# Mutations in a minibinder against a Stomoxys calcitrans odorant binding protein

The target was an odorant binding protein from Stomoxys calcitrans.

Target sequence: MEKTIFILLIWAFLQVLGDKNDWYPANANEIQRGCKEQHPVPSETIDQVQRGEINDSLALRAYILCAAKGLNVFSPGKGFDADRLAYALNRIGANRQCQRSRVRECVEKHKNVQADDAKAFSVVKCILDLEHSKADEDGPANTWKNCE

Starting binder sequence: MSEYMESVLEELEEQIEEYIKTHGTSGDKERLRKSAYRRLYANQVFAIFIDDDAFEEFEEAQERLEKLIDRFN

The predicted pose of the binder on its target:
């Protein structure tokens, strides 16, 4: 009886750890492709993104929201899960604690935006603007390595 | 490297070369570096939503950018 309970507790603990890592879809590229088909973004808008010009548009809002939901980082009516978004931004070993702080600040700042597409865009834009401000102070080469 | 990030890097390389050509030894290398990293970072953040493979290439892209900038001492 005690061994069975101990095994169940270990199993439950492993499931909790797995849940935090298993939420990111293995088919992210297929999800993104589907969102591109459902919410086409004009090529000029993509060109602006590539130049670092993040301009608000209904097409870009719809695309970001579609991808954010499909990647399991955004819940309708709730907004971004800050921990999941920070993890997604730093999957390759960037400082997760640093990104978590920046993401939480932006998620909190825009928590009262009513429309989900506007909220998702506002959070993404906030993260980008905050990173640019930190790069101006701390030097651009260290932005991802030296959080603050 | 993904087609998305390769396009970003190629355009950055062209802009860096044009900047150096225009400003020569009186150019502000640190301002150039800051501008280039802002664009690379913006594309990295959007890569989560656009192309998952591009996101995973950020450290490689950063290394290529630093090598390019270091050519212009």
């Amino acid at each position: 009886m005690e061994k069975t309970i101990f095994i169940l507790l270990i199993w439950a603990f492993l499931q909790v750890l797995g849940d935090k890592n298993d939420w990111y879809p293995a088919n992210a590229n297929e999800i993104q492709r589907g969102c591109k088909e459902q919410h086409p973004v004009p090529s000029e808008t993509i060109d602006q993104v590539q130049r670092g010009e993040i301009n608000d548009s209904l097409a870009l809002r719809a695309y970001i929201l579609c991808a954010a939901k499909g990647l399991n980082v955004f819940s309708p009516g709730k907004g971004f899960d800050a921990d999941r978004l920070a993890y997604a931004l730093n999957r390759i070993g960037a400082n997760r604690q640093c990104q978590r702080s920046r993401v939480r600040e932006c998620v909190e700042k825009h928590k009262n935006v009513q429309a989900d597409d506007a909220k998702a865009f506002s959070v993404v834009k906030c993260i980008l603007d905050l990173e640019h401000s930190k790069a101006d102070e701390d030097g651009p080469a260290n932005t991802w390595k030296n959080c603050e | 490297m993904s087609e998305y990030m390769e396009s970003v890097l190629e355009e950055l390389e062209e802009q860096i070369e044009e900047y150096i050509k225009t400003h020569g030894t009186s150019g502000d290398k640190e301002r150039l570096r800051k501008s280039a990293y802002r664009r690379l970072y913006a594309n990295q953040v959007f890569a989560i939503f656009i192309d998952d493979d591009a996101f995973e290439e950020f450290e490689e892209a950063q290394e290529r950018l630093e090598k390019l900038i270091d050519r212009f001492n």

All structures and binding effects were predicted computationally rather than measured.

## Trial 1: V45I, I50Y, Q62K

Compared with the starting baseline, the binder carrying V to I at position 45, I to Y at position 50 and Q to K at position 62 showed a large gain in predicted affinity. In the binder's second helix, Y50 kept the backbone hydrogen bond to target K36 and added packing against K36, I46 and Y63. Binder I45 retained target L128 and exchanged L89 for I127, while K62 only grazed target W144. The larger side chains at 45 and 50 plausibly filled the interface better, although neither was tested alone. All three mutations entered the baseline.

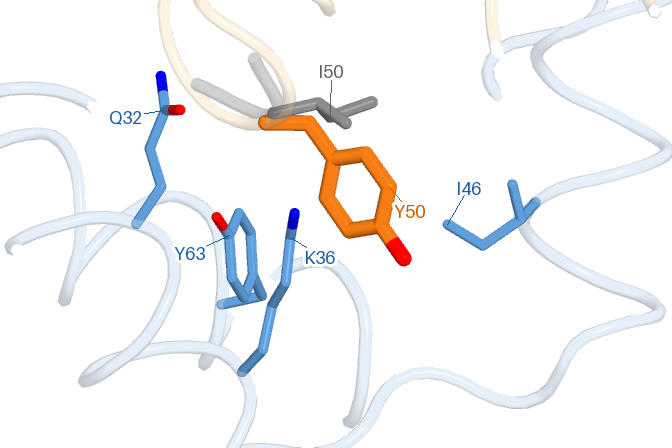
I to Y at position 50 near target Q32, K36, I46 and Y63, with the old side chain gray, the new one orange and target residues blue. The close-ups each come from a single predicted structure, whose polar contacts are dashed; the text follows the consensus of the predictions, so the two can differ.

## Trial 2: A47K, Y50F

Carrying A to K at position 47 and Y to F at position 50, the binder was predicted to bind far worse than the baseline. No reliable complex was obtained. A47 had lain just within reach of target Q32, so a long, charged lysine may have been hard to accommodate; losing the Y50 hydroxyl may also have mattered. Both mutations were discarded.

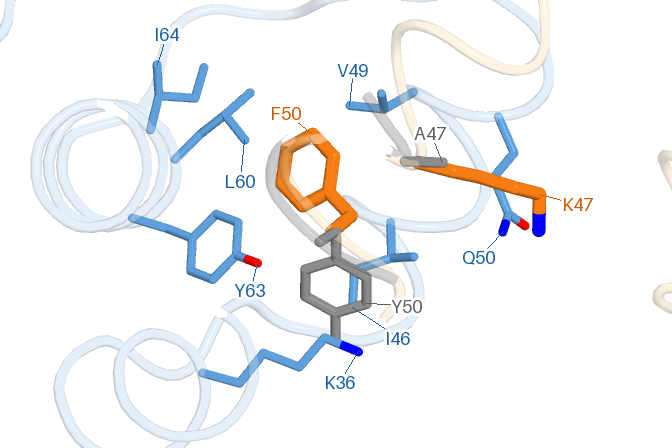
Y to F at position 50 and A to K at position 47, with target K36, I46, V49 and Y63.

## Trial 3: F49Q

The variant with F to Q at position 49 was expected to bind far less avidly than the baseline and was rejected. Its placement on the target was uncertain. Binder F49 had rested against target A67, A68, F80 and V124, a nonpolar pocket that a smaller, polar amide would probably fill poorly.

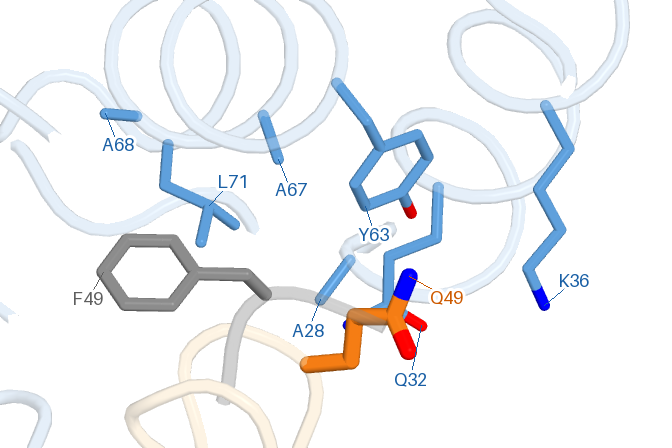
F to Q at position 49, laid onto the baseline pose, with target Y63, A67, A68 and L71.

## Trial 4: E30Q, Y37F, Y50R

Relative to the baseline, the binder carrying E to Q at position 30, Y to F at position 37 and Y to R at position 50 showed a large loss of predicted affinity. It could not be docked convincingly and was dropped. Binder E30 had only brushed target G139, and Y37 had packed against target P140. Replacing the Y50 ring with a positive charge beside target K36 was a plausible, unisolated cause.

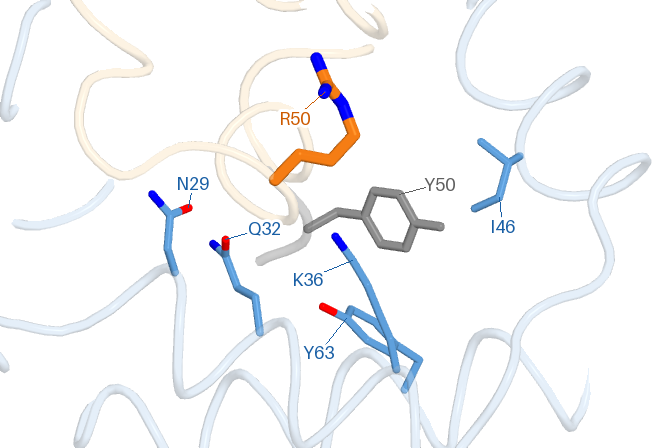
Y to R at position 50, laid onto the baseline pose, with target K36, I46 and Y63.

## Trial 5: N43W, D51Q

Carrying N to W at position 43 and D to Q at position 51, the binder was predicted to bind worse than the baseline. Binder N43 had hydrogen-bonded to the backbone of target V49 and Q50, whereas tryptophan only skimmed V49, suggesting that a small polar group suited this site better. Binder loop position 51 made marginal contact with either residue in place. The baseline was retained.

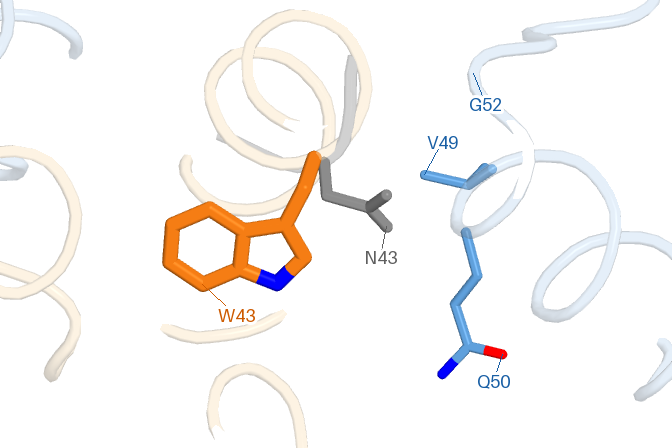
N to W at position 43, with target V49, Q50 and G52.

## Trial 6: F55N

The variant with F to N at position 55 was expected to bind far less avidly than the baseline and was not kept. In the binder's third helix, F55 had covered target L89, R91 and I92, but asparagine reached only I92. A polar amide was probably a poor partner for this largely hydrophobic patch.

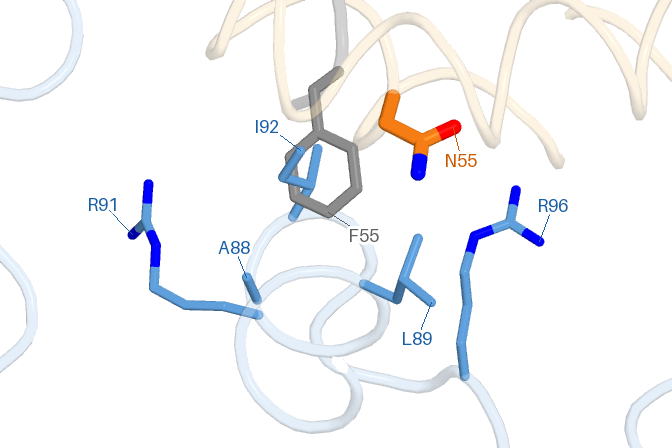
F to N at position 55, with target L89, R91 and I92.

## Trial 7: D52V

Compared with the baseline, the binder carrying D to V at position 52 showed a gain in predicted affinity. Valine gave up the salt bridge to target R91, a backbone hydrogen bond to N29 and contact with A28, but packed against N29 and Q32. Elsewhere, binder S7 gained a hydrogen bond to target Q50. Avoiding the cost of stripping water from a carboxylate may have outweighed the lost charge pair. V52 joined the baseline.

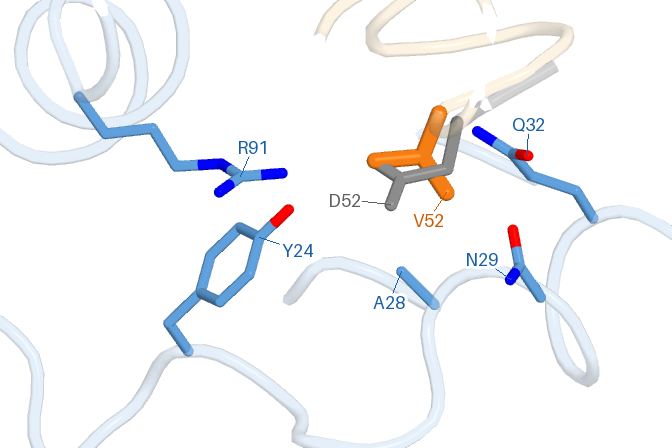
D to V at position 52, with target A28, N29, Q32 and R91.

## Trial 8: R38Y, D51G

Carrying R to Y at position 38 and D to G at position 51, the binder was predicted to bind far worse than the baseline. No dependable binding mode emerged. Binder R38 had packed against target H132 and A135 and formed a salt bridge with D136, which tyrosine could not reproduce. Glycine may also have loosened the binder's loop. Neither mutation was kept.

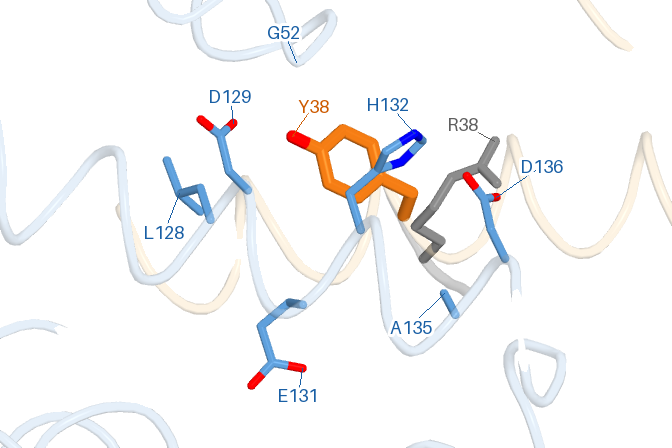
R to Y at position 38, with target H132, A135 and D136.

## Trial 9: I45L, F49Y

The variant with I to L at position 45 and F to Y at position 49 was expected to bind about as well as the baseline. Leucine kept target L128 and E131 and traded I127 for L89. Tyrosine lost target A67 but kept A68, F80, V124 and the backbone hydrogen bonds to Q32 and Y63. Preserving aliphatic bulk and an aromatic ring apparently sufficed. The baseline was unchanged.

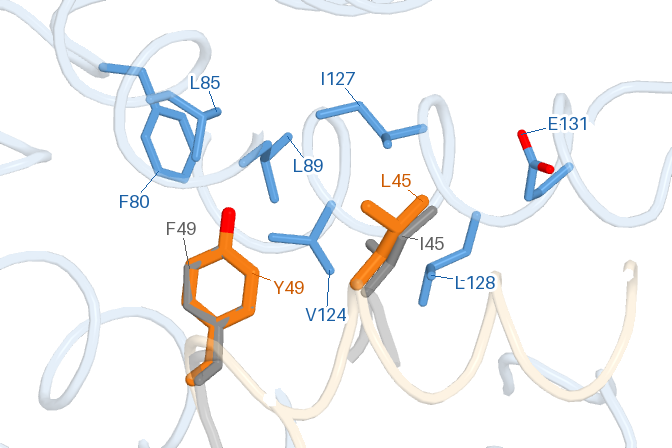
F to Y at position 49 and I to L at position 45, with target F80, L89, V124 and L128.

## Trial 10: S7P, R38M, Y50E

Relative to the baseline, the binder carrying S to P at position 7, R to M at position 38 and Y to E at position 50 showed a large loss of predicted affinity. Its position was unresolved. Proline could disrupt the binder's first helix near target Q50, methionine could not form a salt bridge with target D136, and glutamate put a charge where a ring had packed. Any of these might have been responsible, and all were discarded.

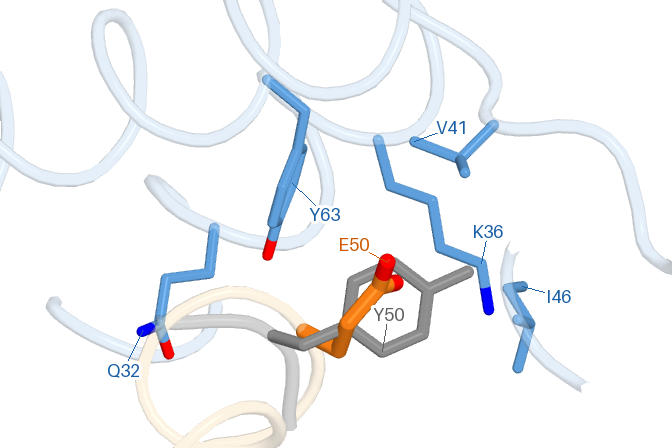
Y to E at position 50, with target K36, V41, I46 and Y63.

## Trial 11: Y41F, Y50K

Carrying Y to F at position 41 and Y to K at position 50, the binder was predicted to bind far worse than the baseline. It yielded no credible complex and was rejected. Binder Y41 had packed against target E131 and W144, and phenylalanine preserved its ring. Lysine at 50, near the like-charged target K36, seemed the likelier cause.

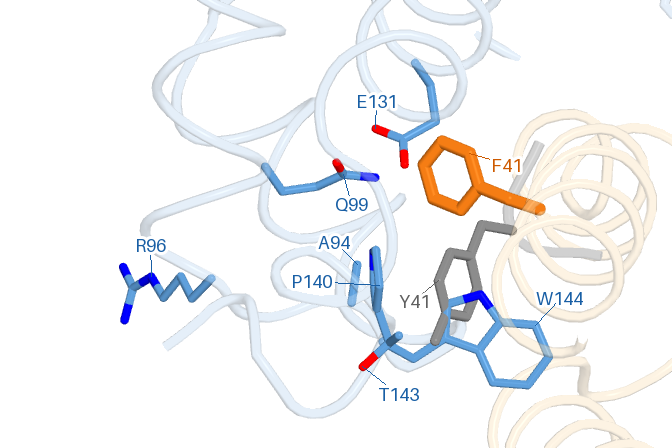
Y to F at position 41, with target E131, P140 and W144.

## Trial 12: F55L

The variant with F to L at position 55 was expected to bind about as well as the baseline and was not adopted. Like asparagine in trial 6, leucine contacted only target I92, so the contacts at this position did not explain their different outcomes. Hydrophobic character may have mattered more than reach, or a new salt bridge between binder E11 and target R51 may have compensated.

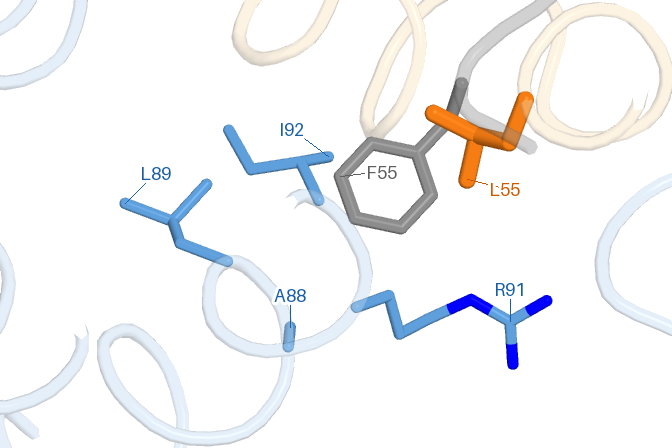
F to L at position 55, with target L89, R91 and I92.

## Trial 13: S7A, F49H

Compared with the baseline, the binder carrying S to A at position 7 and F to H at position 49 showed a large loss of predicted affinity. The modelled complex was unreliable. Alanine lacked the hydroxyl for bonding to target Q50, and histidine offered a smaller, more polar ring to the pocket at target A67 and V124. The latter explanation agreed with trial 3 but was not isolated. Both mutations were dropped.

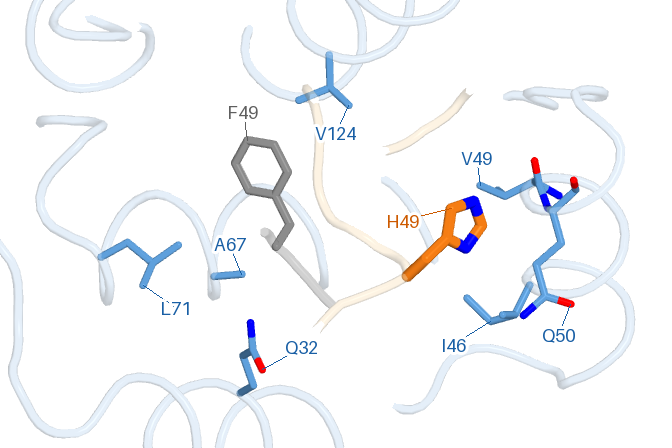
F to H at position 49, laid onto the baseline pose, with target A67, L71 and V124.

## Trial 14: Y37F, Y41R

Carrying Y to F at position 37 and Y to R at position 41, the binder was predicted to bind better than the baseline. F37 lost contact with target P140, and R41 lost target W144 while still packing against E131. Binder R38 switched its salt bridge from target D136 to E137, and binder I45 gained target L89. Added positive charge may have suited this acidic stretch, although the contacts did not clearly explain the gain. Both mutations entered the baseline.

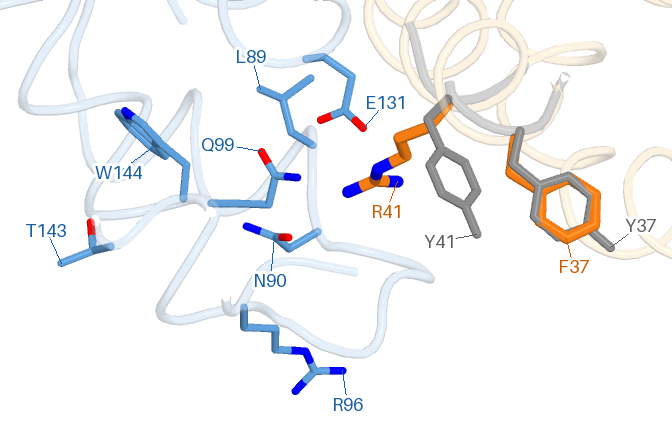
Y to R at position 41 and Y to F at position 37, with target E131, T143 and W144.

## Trial 15: E17K, K34R

The variant with E to K at position 17 and K to R at position 34 was expected to bind about as well as the baseline. Position 17 made no persistent target contact in either form. Binder R34, unlike the lysine, packed against target W144, as F37 now did, but these apparently peripheral contacts brought no net predicted benefit. The baseline stood.

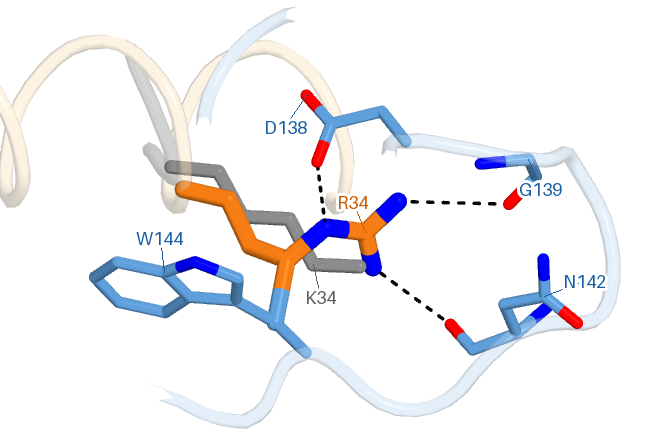
K to R at position 34, with target D138, G139 and W144.

## Trial 16: S35K, Q44L

Relative to the baseline, the binder carrying S to K at position 35 and Q to L at position 44 showed a loss of predicted affinity. Neither original residue had steadily touched the target. K35 formed a salt bridge with target D136 and L44 packed against target I92, but binder R38 lost its bridge to target E137 and binder E56 lost I92. The new contacts may have displaced more useful ones. Neither mutation was kept.

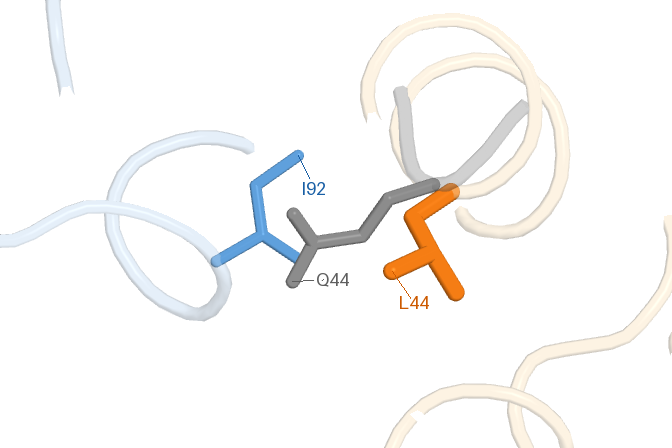
Q to L at position 44, with target I92.

## Final design and target preferences

The best design came from trial 14 and carried F37, R41, I45, Y50, V52 and K62. It was predicted to bind far better than the starting binder, with a confidently modelled interface.

Final binder sequence: MSEYMESVLEELEEQIEEYIKTHGTSGDKERLRKSAFRRLRANQIFAIFYDVDAFEEFEEAKERLEKLIDRFN

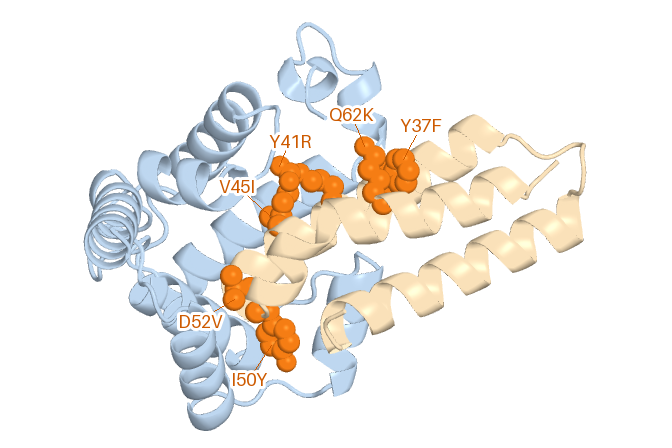
The whole final complex, with the target pale blue, the binder pale orange and side chains differing from the start as orange spheres.

The predictions favored a hydrophobic core on the binder's second helix: isoleucine or leucine at 45 against target L89 and L128, and phenylalanine or tyrosine at 49 in the pocket at target A68, F80 and V124. Binder F46, never mutated, packed against target I46, V49, L60, I64 and L128. Tyrosine was favored at 50, against target K36, I46 and Y63, although it was never varied alone. On the third helix, valine was preferred to aspartate at 52, and phenylalanine or leucine suited 55 beside target I92.

Around this core, the predictions favored keeping N43 for the backbone of target Q50 and arginines at 38 and 41 near target E131 and E137. They argued against strongly polar residues at 49 and 55 and, less directly, against charge at 50, bulk at 43 and peripheral contacts gained at the expense of existing ones.